# Mutating an antibody Fv against a methylated-DNA-[protein]-cysteine S-methyltransferase domain

The target was the methylated-DNA-[protein]-cysteine S-methyltransferase DNA binding domain-containing protein from a SAR202 cluster bacterium.

Target sequence: MINCANKLPNTFEKIYAVVSSIPLGLVMTYSQVALYSGVTNPRLVGNALFKLNENNRNIPWQRVVNSRGRISDRSQEQMKNQKNLLESEGVCFDENDRIDLDIYGV

Starting heavy chain (HC) and light chain (LC), each numbered sequentially: VH: QVQLKESGPGLVAPSQSLSITCTVSGFSLTKSYVHWVRQPPGKGLEWLGIIAGRDVTGYDSALMSRLSISKDNSKSQVFLKMNSLQSTDTAMYYCASQFAIPGELYIYWGQGTLVTVSA VL: DVLMTQTPLSLPVSLGDQASISCRSSQISILSGGNNLLEWYLQKPGQSPKLLIYKASKRFSGVPDRFSGSGSGTDFTLKISGVEAEDLGVYYCFQIFESSRTFGGGTQLEIK

All structures and binding outcomes described here were computed rather than measured.

## LC L31F and LC S99N

The mutant carrying LC L31F and LC S99N outperformed the starting design in silico and became the running best. In CDR-L1, the leucine had rested against target M28 and Y36. Phenylalanine kept those neighbors and also reached S21, P23 and V106. LC position 99 made no lasting contact in either form, so the broader nonpolar coverage was the likelier cause, although neither mutation was tested alone.

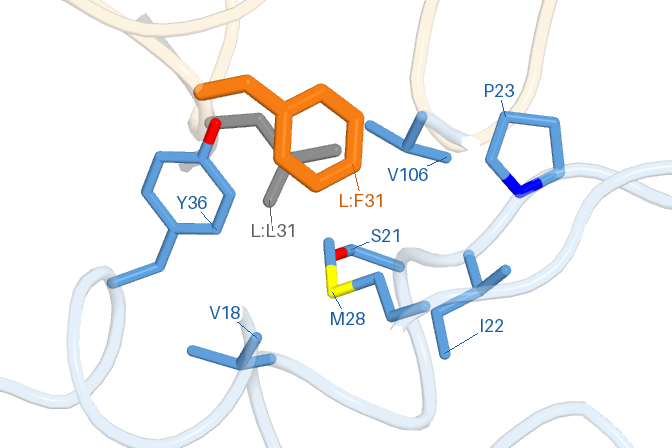
LC L31F near target S21, P23, M28, Y36 and V106, with the old side chain gray, the new one orange and target residues blue. Here and below, any dashes link polar atoms that lie close in one sampled model; the text counts only contacts that most of the models share.

## HC Y33F and LC F97L

Combining HC Y33F with LC F97L gave an expected weaker binder than the running best. Without its hydroxyl, the CDR-H1 ring still met target L24 but no longer G25. LC position 97 only grazed target P23 with either side chain. A salt bridge appeared between HC K31 and target E87, yet the pair lost ground overall.

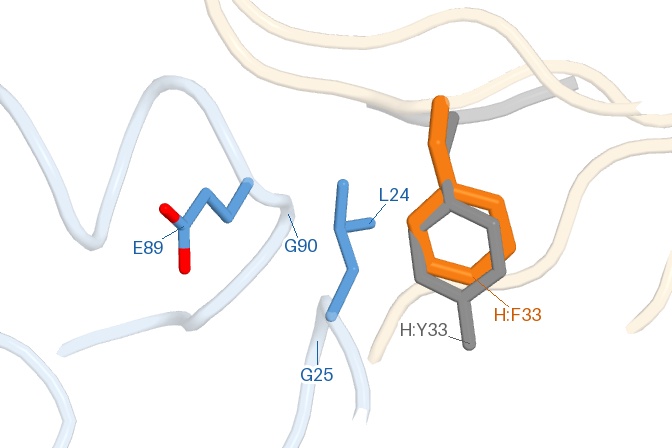
HC Y33F beside target L24, G25, E89 and G90.

## HC A52T and LC K58N

HC A52T and LC K58N together were predicted to destabilize the complex relative to the running best. Threonine lay against target L24, as alanine had. In CDR-L2, the shorter, neutral asparagine could not replace the lysine's salt bridge to target D102. That lost charge pair plausibly outweighed a new backbone hydrogen bond between LC E98 and target L24.

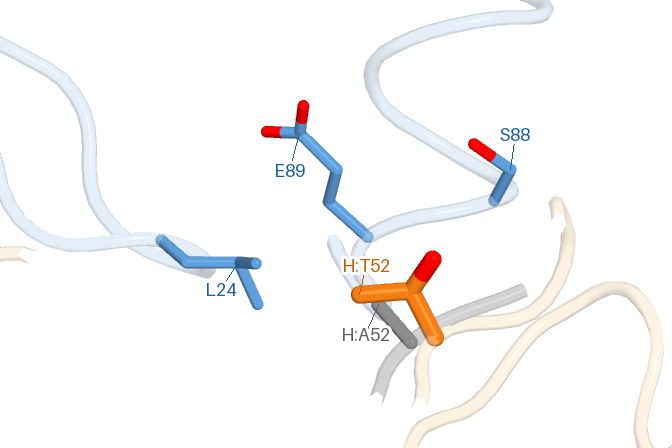
HC A52T with target L24, S88 and E89.

## LC G34S and LC R101F

With LC G34S and LC R101F, the Fv was less likely to bind than the running best, by the model. Serine turned a marginal contact with target Y36 into packing and a hydrogen bond, and HC K31 settled against target E87. However, the CDR-L3 arginine had donated a hydrogen bond to the backbone of target L24. Phenylalanine has no side-chain donor and held no stable contact, which may have cost more than the serine added.

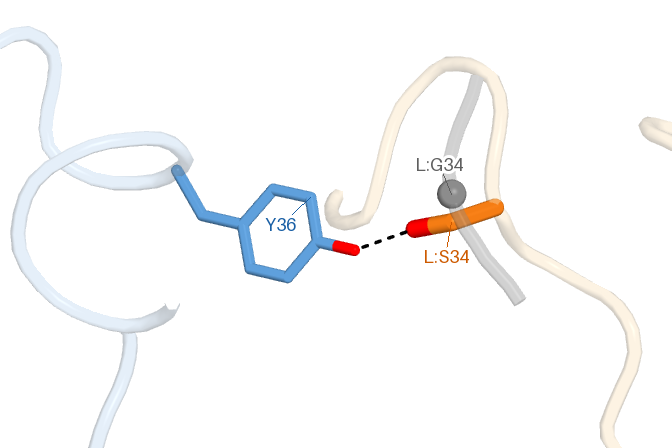
LC G34S next to target Y36.

## HC G53I and LC I96V

The HC G53I and LC I96V mutant underperformed the running best in silico. Isoleucine preserved the CDR-H2 backbone hydrogen bond to target S88 and added packing with S88 and G90, while the LC valine stayed on target P23. HC Y33 also reached target G90, and HC R54 formed a backbone hydrogen bond with S88. These contacts did not explain the decline, though the loop may have needed a conformation that glycine adopts more easily.

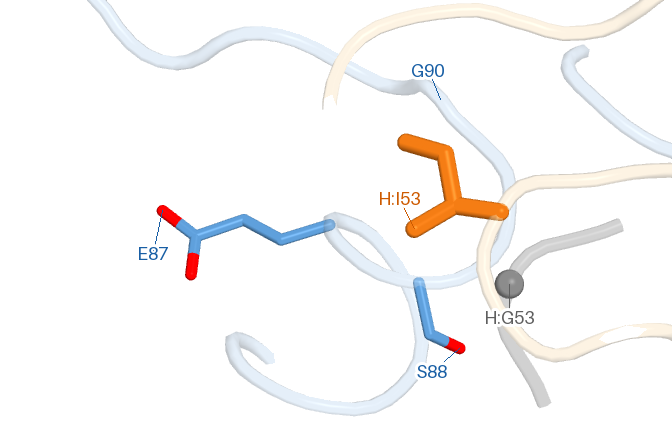
HC G53I near target E87, S88 and G90.

## LC G34Y and LC Y54S

Pairing LC G34Y with LC Y54S was expected to yield a weaker binder than the running best. The new CDR-L1 tyrosine lay against target L35 and Y36, where glycine had only skimmed Y36. In the framework, serine gave up the old tyrosine's faint contact with target D102. Either bulk at position 34 or lost support near CDR-L2 could have been responsible.

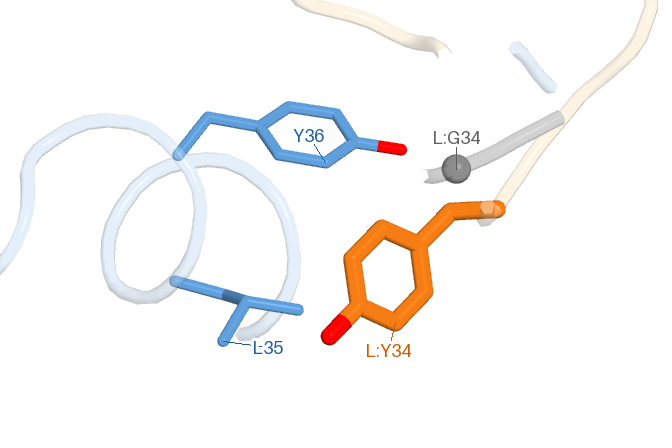
LC G34Y alongside target L35 and Y36.

## HC T30R and LC R101K

By the model, HC T30R with LC R101K was far less likely to bind than the running best. The threonine had sat at the fringe of target E87 and S88, and the LC arginine had bonded to the L24 backbone. The mutant could not be placed reliably on the target, so its contacts were unknown. Lysine keeps arginine's charge, but lacks its reach and its flat array of hydrogen-bond donors.

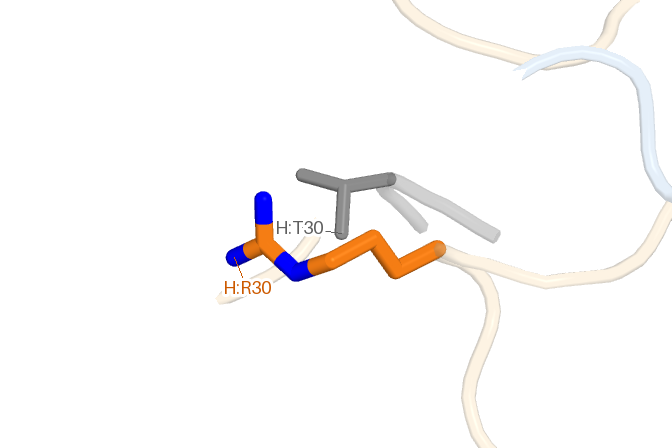
HC T30R, with no target residue close enough to be drawn.

## HC S32G and LC R101K

LC R101K, this time with HC S32G, underperformed the running best in silico. Lysine did not maintain the bond to target L24, suggesting that positive charge alone was insufficient. HC position 32 went from light contact with target E87, S88 and G90 to brushing only G90. LC F31 also slipped off target S21 and Y36, while LC G34 gained a backbone hydrogen bond to Y36 and LC K55 leaned on D102.

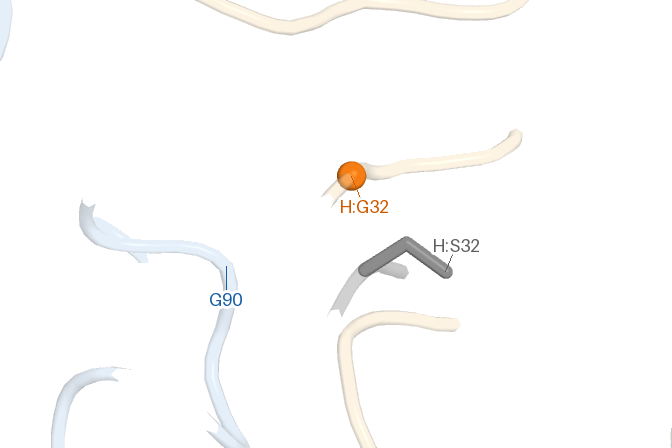
HC S32G near target G90.

## HC G53V and HC V56R

HC G53V and HC V56R were predicted to destabilize the complex greatly compared with the running best. Glycine had made the backbone bond to target S88, and valine had adjoined target L24. No trustworthy arrangement emerged for the mutant. A branched residue in place of glycine, plus a long charged one beside a hydrophobic leucine, may have disrupted the fit of CDR-H2.

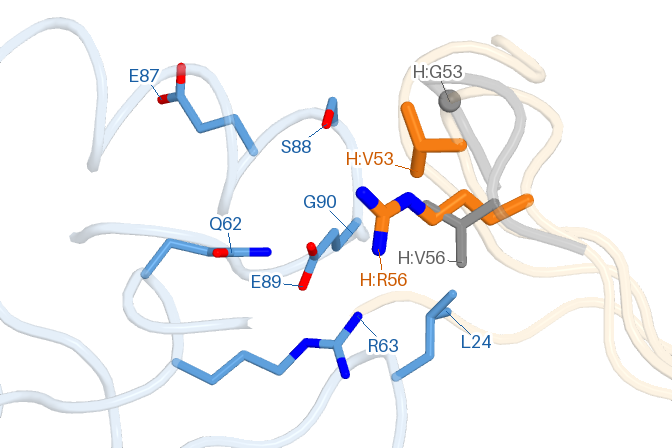
HC V56R and HC G53V, with target residues including L24, R63, S88 and E89.

## HC E104Q and LC G34A

The mutant with HC E104Q and LC G34A performed about as well as the running best in silico and was not carried forward. Glutamine, like glutamate, stayed at the edge of target I103, and alanine lost glycine's slight contact with target Y36. Both positions appeared peripheral enough to tolerate these modest changes.

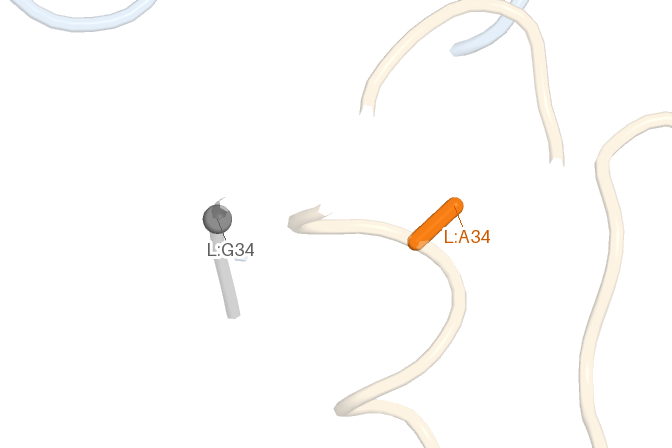
LC G34A, with the old binder laid onto the new pose and no target residue close enough to be drawn.

## LC L37D and LC F97T

Introducing LC L37D and LC F97T produced an expected much weaker binder than the running best. The leucine had nestled against target L26 and V106, and the phenylalanine had lain just within reach of P23. The mutant's placement was too uncertain to read contacts from. Burying aspartate against nonpolar side chains is usually costly, making it a plausible culprit, though the threonine could have contributed.

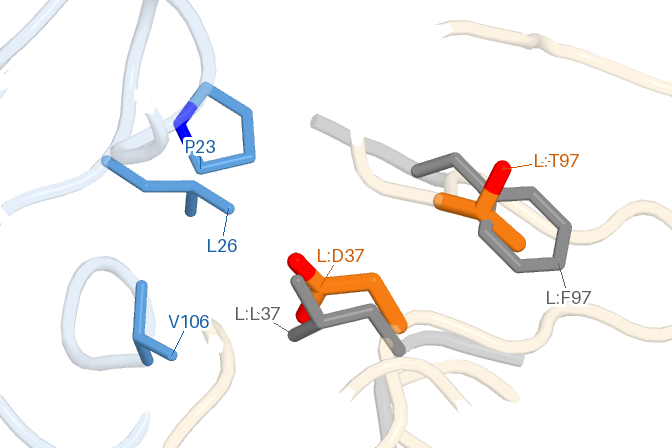
LC L37D and LC F97T laid onto the earlier design's pose, near target P23, L26 and V106.

## HC Y33L and HC R54N

HC Y33L with HC R54N outperformed the running best by a wide margin in silico, and both were carried forward. Leucine retained the contact with target L24 and traded G25 for E89. In CDR-H2, arginine had lain along target L85, whereas asparagine sat against S88 and hydrogen-bonded to it. Shorter side chains may have fitted this helix and loop surface more closely, but the credit could not be divided between them.

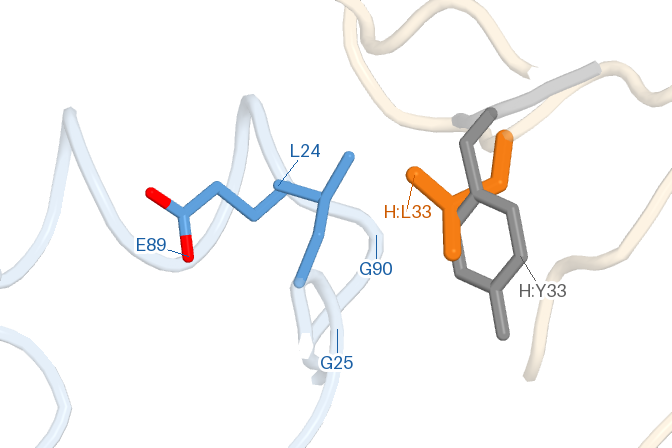
HC Y33L among target L24, G25, E89 and G90.

## HC A52V and LC Y54E

Against the new running best, HC A52V and LC Y54E were predicted to destabilize the complex severely. Valine touched target E89 as well as L24, but HC L33 and HC I50 both lost their hold on L24, hinting at crowding. The LC glutamate made no persistent contact, and the salt bridge from LC K58 to target D102 disappeared. Placing a negative charge near that aspartate may have disturbed the pairing.

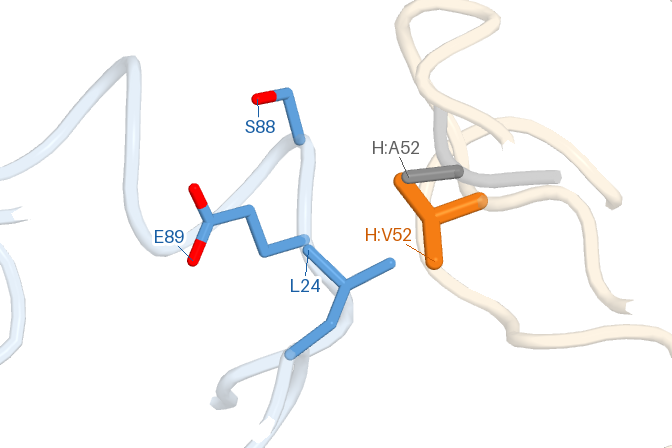
HC A52V with target L24, S88 and E89.

## HC G58E and LC E98G

The HC G58E and LC E98G mutant was expected to be a stronger binder and took over as the running best. Where the CDR-H2 glycine had made no regular contact, glutamate reached target L24, presumably with the nonpolar stem of its side chain. The LC glycine gave up packing with target S21 and only skirted S21 and P23, and LC I30 also left S21. Extra coverage of L24 may have mattered more than these losses.

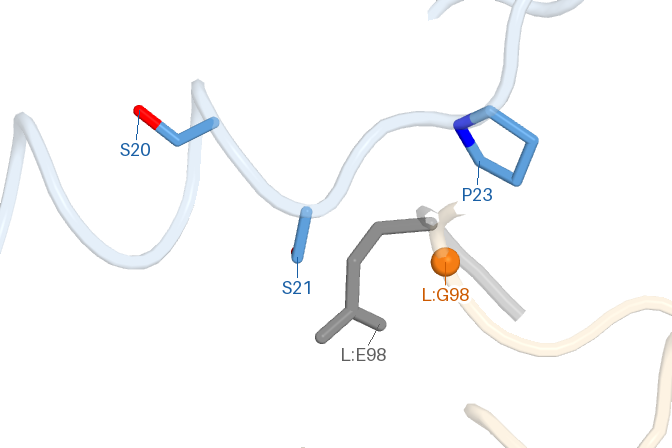
LC E98G near target S20, S21 and P23.

## HC K31R and HC G53N

HC K31R plus HC G53N left the Fv much less likely to bind than the running best, by the model. Arginine preserved the lysine's packing and salt bridge with target E87. Asparagine kept the backbone bond to target S88 and added contact there, but HC E58 came away from L24. The contacts hardly accounted for so large a drop, although every mutant replacing HC G53 had fared worse.

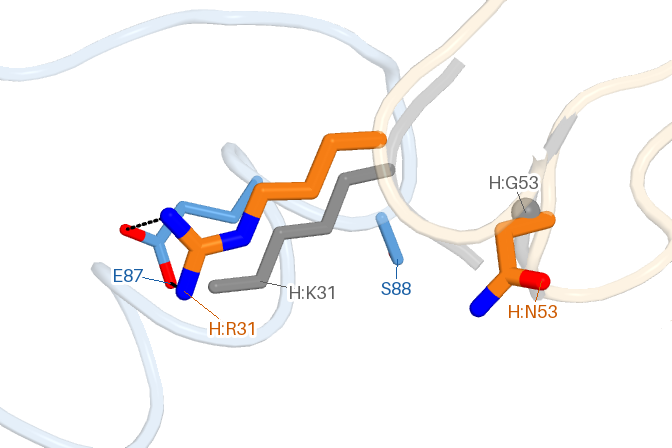
HC K31R and HC G53N beside target E87 and S88.

## HC A100L and LC G98D

Together, HC A100L and LC G98D underperformed the running best in silico. In CDR-H3, leucine extended alanine's contact with target Y104 to C92 and I103. The LC aspartate restored packing with target S21. The added contacts did not explain the result, though an acidic residue at LC position 98 may have been unhelpful, consistent with the earlier gain when its glutamate was removed.

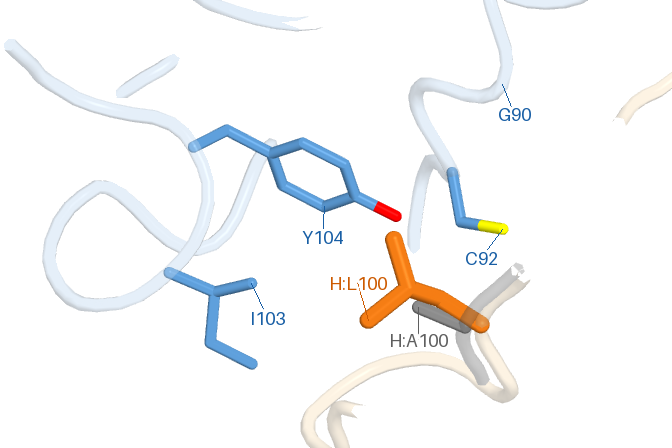
HC A100L with target G90, C92, I103 and Y104.

## HC K31L and LC L37F

The mutant bearing HC K31L and LC L37F was expected to be a far weaker binder than the running best. Leucine still touched target E87 but could not form a salt bridge. Phenylalanine met the same target P23, L26 and V106 as the LC leucine had. LC N35 gained packing and a hydrogen bond with target V106, while HC E58 lost L24. The missing charge pair and a shifted fit around the larger ring were both possible causes.

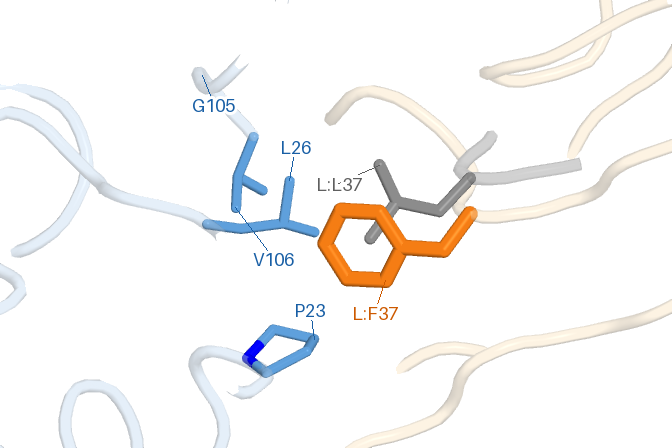
LC L37F near target P23, L26, G105 and V106.

## The final design and what the target favors

The best design carried HC Y33L, R54N and G58E with LC L31F, S99N and E98G. It far outperformed the starting Fv in silico, and its interface was predicted with confidence.

Final sequences: VH: QVQLKESGPGLVAPSQSLSITCTVSGFSLTKSLVHWVRQPPGKGLEWLGIIAGNDVTEYDSALMSRLSISKDNSKSQVFLKMNSLQSTDTAMYYCASQFAIPGELYIYWGQGTLVTVSA VL: DVLMTQTPLSLPVSLGDQASISCRSSQISIFSGGNNLLEWYLQKPGQSPKLLIYKASKRFSGVPDRFSGSGSGTDFTLKISGVEAEDLGVYYCFQIFGNSRTFGGGTQLEIK

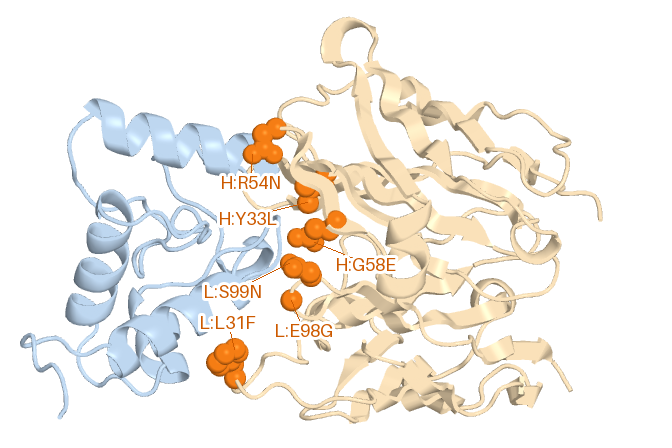
The final complex, with the target pale blue, the binder pale orange and side chains that differ from the start shown as orange spheres.

The predictions favored enclosing target L24 with compact nonpolar side chains at HC L33, I50 and A52, joined by HC E58, while LC R101 bonded to its backbone. Nearby, they favored leucine at LC 37 against target P23, L26 and V106, isoleucine at LC 96 on P23, and an aromatic ring at LC 31 against S21 and Y36. HC A100, P102 and L105 covered target Y104, C92, D94 and I103.

The preferred polar partners were lysine at HC 31 for target E87, glycine and asparagine at HC 53 and 54 for S88, and lysine at LC 58 for D102. LC K55 bonded to the backbone of target L101, D102 and G105.

The predictions argued against enlarging HC A52 or G53, replacing LC R101, Y54 or L37, and giving up either salt bridge. Because mutations came in pairs, these preferences remained inferences. Additional contacts alone were a poor guide, since several mutants gained them and were still predicted to bind more weakly.